Q: The target is a phosphopantetheine-binding protein from an unclassified Streptomyces, possibly just one domain of it.

Target sequence: MVSSGNTVGGPTTEEMLRIIWQDVLEVPRVEYSDNFFDLGGHSVLLHTVREEMRTRMGADVPLTDLFTYPTIDAVAAHLRDQRGVSDGPVR

Starting binder, an 89-residue minibinder: SNEMKQKVKYLKRSIRDDIEYFERELEQAKNKDDLKAILELHEEVYDDYKEYIKLIAKDIEEEDLEEFKELLEKMKKVKKKIEEEIKKQ

Co-folded model of the target and the binder:
């Protein structure tokens, strides 16, 4: 069971996003300030990223958010902001 | 703004890459189930682009908006090719 993400010693939001982006983009290393589209990303790949975020992080965001926030740092900040405004499940 | 100009640049590239992606997938499709999966993804991708372009439309130059419309028409042409191939199966 993937709960709303409060595991001791588990990866941070940024660490999970990095794993997902590296897997989807098939690159060995993504820095948190790298722009998804500079790394060769495009919307078909964002659909995979969104699904991975749902299944591995319990985060469900519209694709327009991933266009708006194209770096790991920006996505992570956005997810935390949603949690602070709503009771979303993002950790 | 410079941030919006960069977003426009990336969005145009993303649409072009997706057009190429779908053209390649259509060429490589081996059966009707492949084609239906390709069509479903295309519809989602197209709707997402329409939604995002609408969201930013007031903040971009008219010339860029026209180019987005042209790119979306190219996406629709690829969709029609996929639909035609499904009918042949």
């Amino acid at each position: 069971m993937v709960s709303s993400g409060n595991t001791v010693g588990g990866p941070t939001t940024e660490e999970m996003l990095r794993i997902i982006w590296q897997d989807v983009l098939e690159v060995p290393r993504v820095e948190y300030s790298d722009n998804f589209f500079d790394l060769g990303g495009h919307s078909v790949l964002l659909h995979t990223v969104r699904e991975e975020m749902r299944t591995r992080m319990g985060a469900d965001v519209p694709l327009t958010d991933l266009f708006t926030y194209p770096t790991i740092d920006a996505v992570a900040a956005h997810l935390r902001d949603q949690r602070g405004v709503s009771d979303g499940p993002v950790r | 703004s410079n941030e919006m100009k960069q977003k426009v640049k990336y969005l145009k590239r993303s649409i072009r890459d997706d057009i190429e992606y779908f053209e390649r997938e259509l060429e490589q499709a081996k059966n009707k189930d492949d084609l239906k999966a390709i069509l479903e993804l295309h519809e989602e991708v197209y709707d997402d682009y329409k939604e995002y372009i609408k969201l930013i439309a007031k903040d971009i130059e008219e010339e860029d908006l026209e180019e987005f419309k042209e790119l979306l028409e190219k996406m629709k042409k690829v969709k029609k090719k996929i639909e035609e191939e499904i009918k042949k199966q």

Where do they meet?

A: The target's site comprises loop residues N35, G40, G41 and H42, and helical residues F37, D38, S43, V44, H47, L63, T64, F67 and T68. The binder faces it with helices 1 and 2. All structures and outcomes here are computed, not measured. Each design is compared with its parent, the best design so far.

Q: What does Y52N do to the binder?

A: Y52, in helix 2, rests against target T64 and F67. With asparagine, the modelled interface deteriorates sharply. N52 only grazes target L63 and T64, and the binder shifts: its Y10 leaves target N35, F37 and D38 for F67. A short polar side chain probably cannot replace the ring's broad surface.

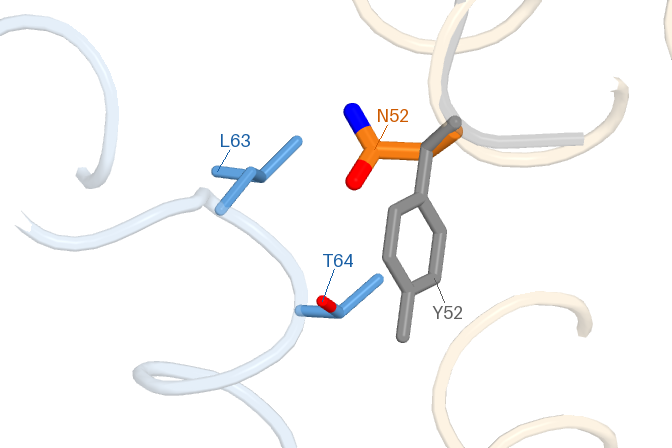
Y52N near target L63 and T64, with the old binder laid onto the new pose; old side chains are gray, new ones orange and target residues blue. Throughout, dashed lines are the polar contacts of just the one model drawn; the description keeps to bonds found in a majority of the models.

Q: What about V8A/Q28K?

A: Both lie in helix 1, without lasting target contact. The design is a better predicted binder and becomes the parent. Neither new residue reaches the target, so contacts do not explain the gain, and neither mutation can be credited alone.

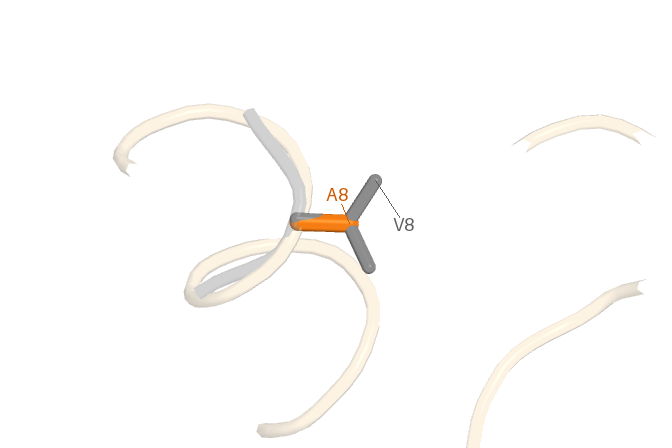
V8A, with no target residue close enough to draw.

Q: And the charge reversal E73K?

A: E73 sits in helix 3, clear of the target. Predicted binding is about the same, so the parent stays. Lysine makes no contact either, which may be why the charge matters little.

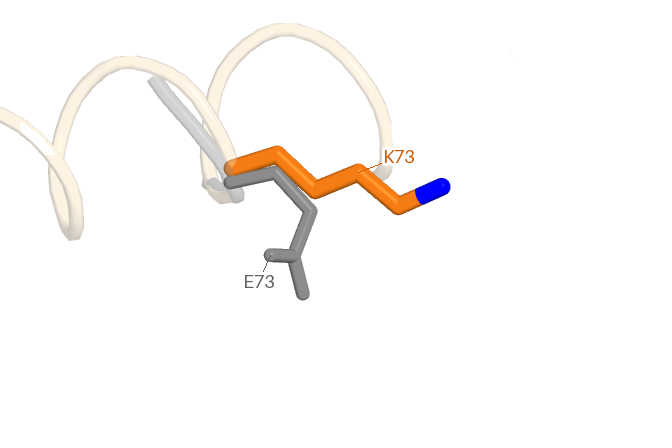
E73K, with no target residue within drawing range.

Q: How does L41N fare?

A: L41, in helix 2, lies against target V44 and H47. The design is predicted to bind far more weakly. Asparagine keeps neither contact, suggesting that covering the target's valine takes a nonpolar side chain.

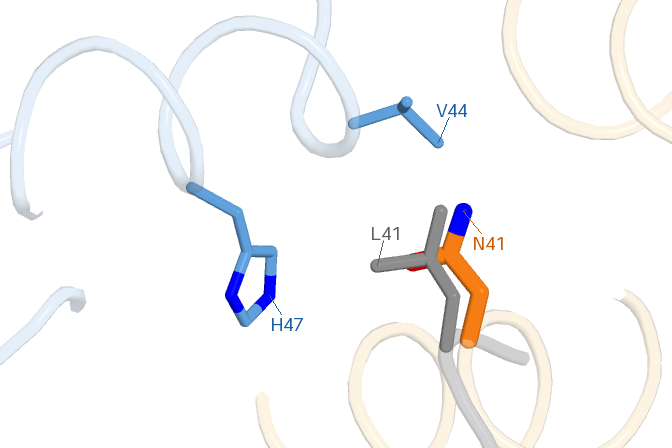
L41N with target V44 and H47.

Q: What happens with F22L?

A: F22, in helix 1, also meets target V44. This is a much poorer predicted binder. Leucine loses the contact, and binder D18 loses a hydrogen bond to the backbone of target S43. Being hydrophobic seems insufficient without the ring's reach.

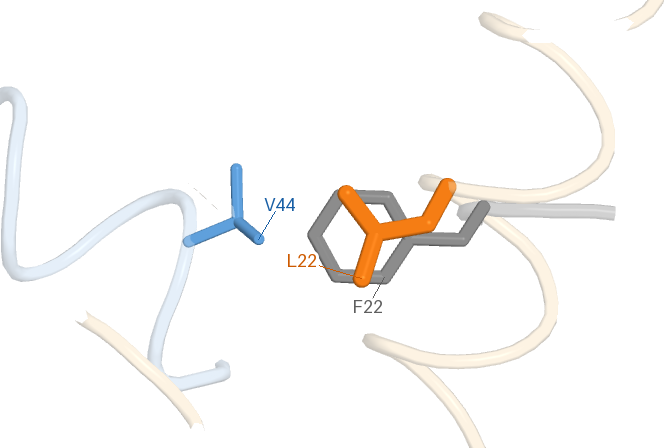
F22L with target V44.

Q: And L11G?

A: L11, in helix 1, leans on target F67. The modelled interface deteriorates. Glycine gives up that contact and D18's bond to the target S43 backbone goes, although binder K7 gains one to the target T68 backbone. Lost hydrophobic cover is a likely cause, and glycine may also loosen the helix.

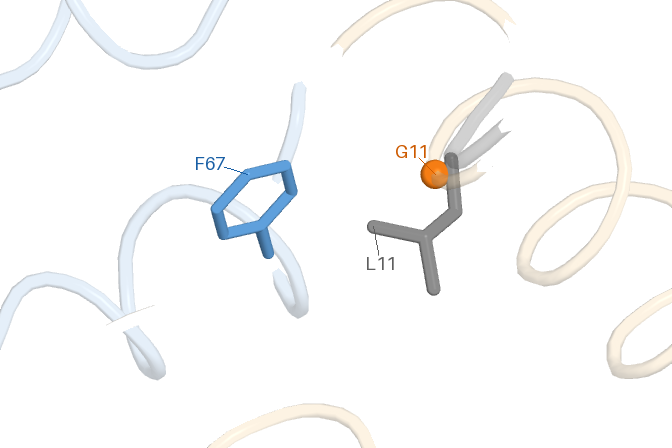
L11G with target F67.

Q: What does Y52L bring?

A: It replaces the tyrosine lying against target T64 and F67, and the design is predicted to bind more weakly. Leucine still touches both, and binder K7 reaches F67, but binder Y49 loses F67 and D18 loses target S43. The ring may help seat the neighboring contacts.

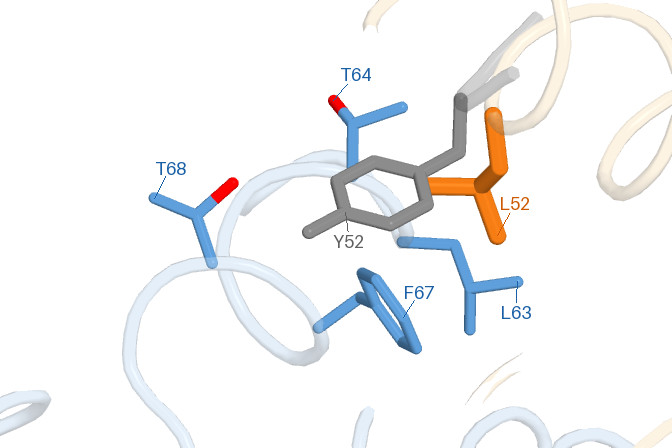
Y52L with target L63, T64, F67 and T68.

Q: What about S14V/D17W?

A: Both are in helix 1. S14 touches target F37 and H42 and hydrogen-bonds to the target S43 backbone, while D17 touches H42. The result is a far poorer predicted binder, with no reliable placement on the target. Added bulk may crowd the target's loop, but either mutation could be responsible.

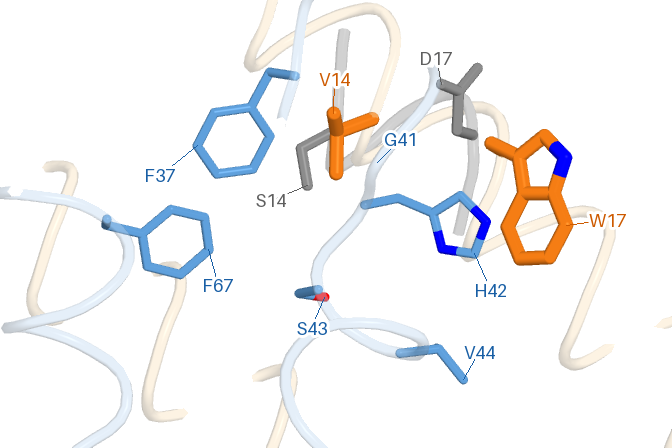
S14V/D17W with target F37, G41, H42, S43, V44 and F67.

Q: And S14K/Y21I?

A: This replaces the same serine, plus helix 1's Y21, which contacts target H42 and V44. The modelled interface deteriorates severely, and the binder's position is again uncertain. Both designs enlarge residue 14, hinting at a tight space, though neither tests that alone.

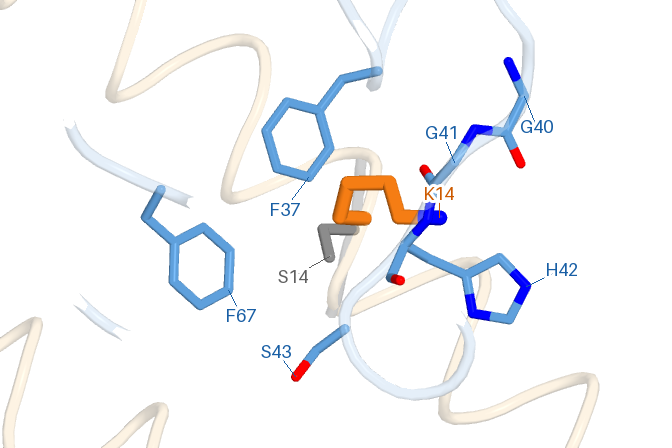
S14K laid onto the earlier design's pose, with target F37, G40, G41, H42, S43 and F67.

Q: What does D17L do?

A: D17 sits against target H42. The design is predicted to bind more tightly and becomes the parent. Leucine touches the same histidine, plausibly offering its ring a nonpolar surface without the cost of partly burying a charge.

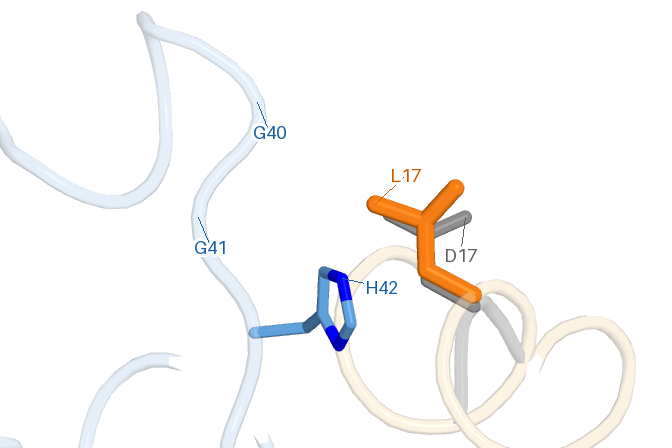
D17L with target G40, G41 and H42.

Q: How about Y10R?

A: Y10, in helix 1, contacts target N35, F37 and D38, hydrogen-bonding to D38. The modelled interface improves, and this mutation is carried forward too. Arginine retains those partners and forms a salt bridge with D38. Its long chain probably preserves the packing while its positive tip complements the acid.

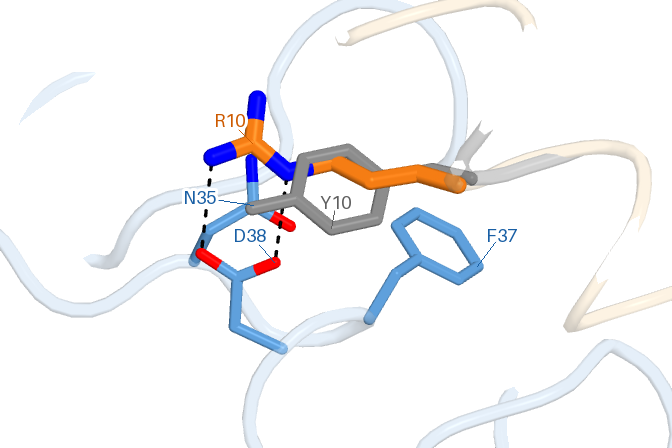
Y10R with target N35, F37 and D38.

Q: What comes of L17Y/Y52S?

A: In the parent, L17 touches target H42 and Y52 touches target F67. Predicted binding is far weaker, and no trustworthy arrangement emerges. Losing the ring at 52 could suffice, judging by the single mutations there, so the effect of tyrosine at 17 remains unknown.

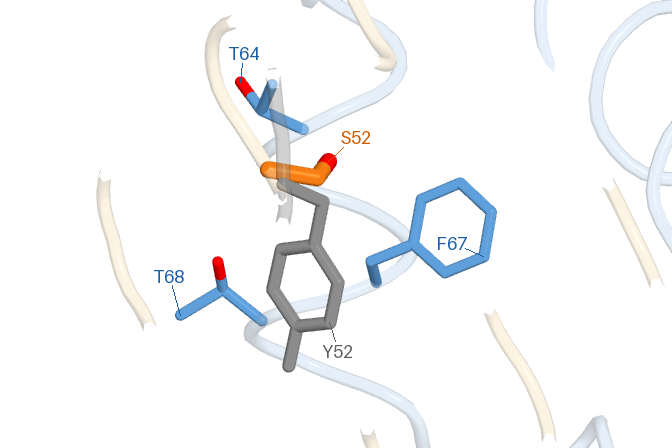
Y52S with target T64, F67 and T68.

Q: And Y21I/F22E?

A: Both rings rest on target V44. This design is a much poorer predicted binder. I21 touches target H42 instead, E22 has no lasting contact, and binder D18 no longer nestles against target S43. Uncovering V44 is the likely problem, though the mutations' shares cannot be separated.

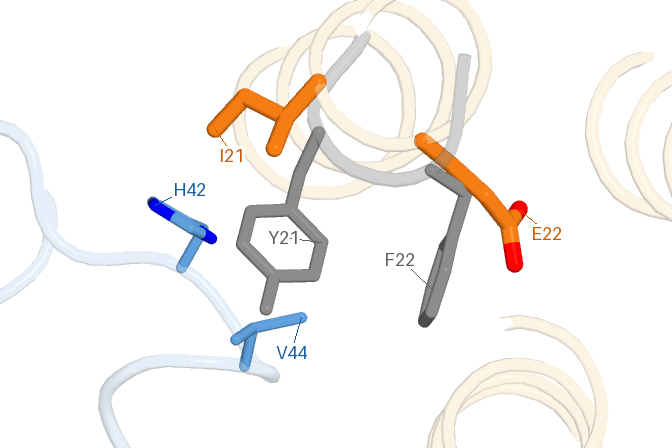
Y21I/F22E with target H42 and V44.

Q: What about Q6L/E83K?

A: Q6 in helix 1 and E83 in helix 3 have no persistent target contact. The modelled interface is essentially unchanged, and the parent is kept. Both replacements also stay out of contact, which probably explains it.

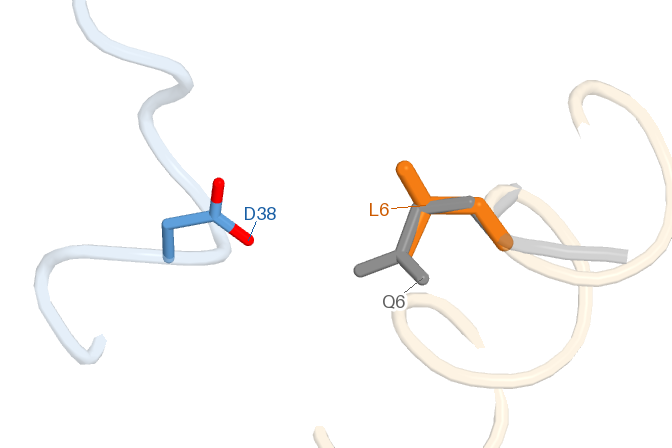
Q6L with target D38.

Q: How does E44D fare?

A: Binder E44, in helix 2, touches target H47. The design is predicted to bind about as well as the parent, which stays. The shorter aspartate just brushes H47, suggesting that this contact contributes little.

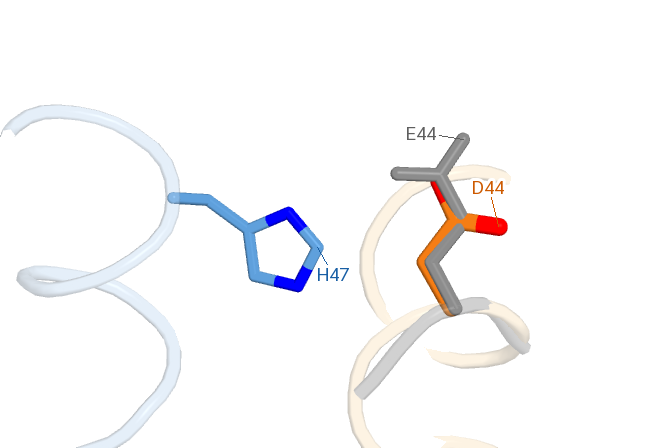
E44D with target H47.

Q: And D48Y?

A: D48, in helix 2, hydrogen-bonds to target H47 and touches target L63. The modelled interface deteriorates greatly. Tyrosine contacts target L63, T64 and F67 but forfeits the H47 bond. Elsewhere, binder D18 and Y49 gain hydrogen bonds to target S43, binder E44 pairs with target R50, and D18 stops lying against target H42. The new contacts apparently cannot make up for the lost bond or the ring's bulk.

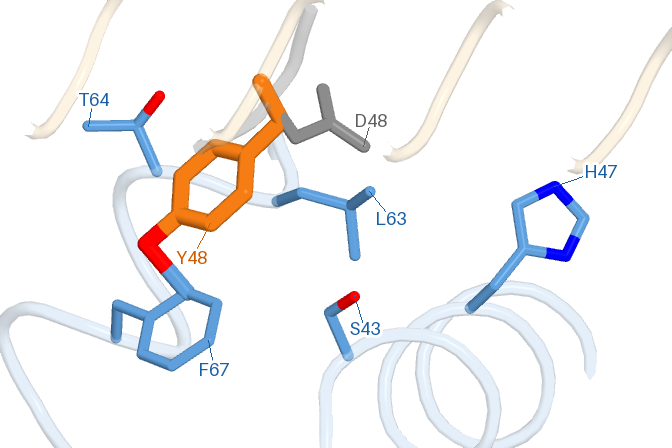
D48Y with target S43, H47, L63, T64 and F67.

Q: What does F22I/Y52I do?

A: F22 meets target V44, and Y52 meets target F67. The design is predicted to bind much more weakly. I52 touches target T64 and F67, but I22 loses V44. Binder L41 and E44 also leave target H47, and binder V45 leaves target S43. Both ring losses may contribute, since each is costly alone.

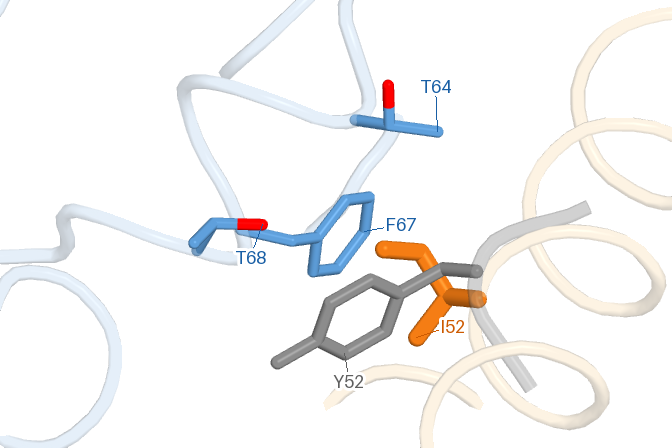
Y52I with target T64, F67 and T68.

Q: Which design comes out best?

A: The one carrying V8A/Y10R/D17L/Q28K. It is a far better predicted binder than the start, with a confidently modelled interface.

Its sequence: SNEMKQKAKRLKRSIRLDIEYFERELEKAKNKDDLKAILELHEEVYDDYKEYIKLIAKDIEEEDLEEFKELLEKMKKVKKKIEEEIKKQ

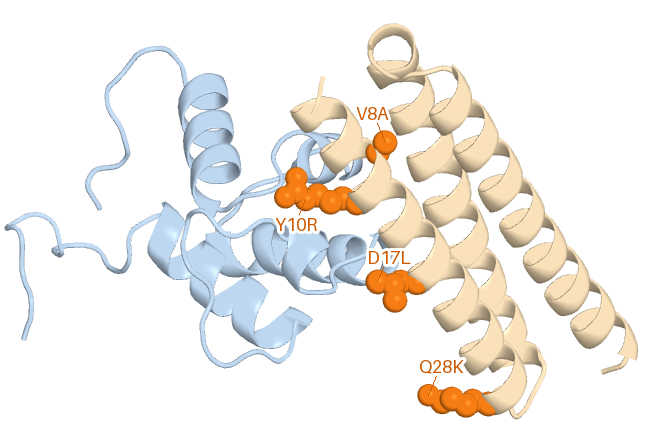
The final complex, with the target pale blue, the binder pale orange and side chains that differ from the start as orange spheres.

Q: So what does this target want from a binder?

A: The predictions favor nonpolar cover for two target residues: V44, served by binder F22 and L41 alongside Y21, and F67, served by binder L11 and Y52 alongside Y49. Aromatic rings do best among the residues tried at 22 and 52. Beside target H42, leucine at 17 is favored over aspartate.

They also favor matched polar partners: arginine at 10 for target D38 and aspartate at 48 for target H47. Binder D18 hydrogen-bonds to target H42 and the S43 and V44 backbone, though it is never mutated. A small residue at 14 looks prudent, on evidence from paired mutations only.

The changes to avoid, by these predictions, are removing the ring at 22 or 52, making 41 polar, stripping the side chain from 11 and putting a bulky ring at 48.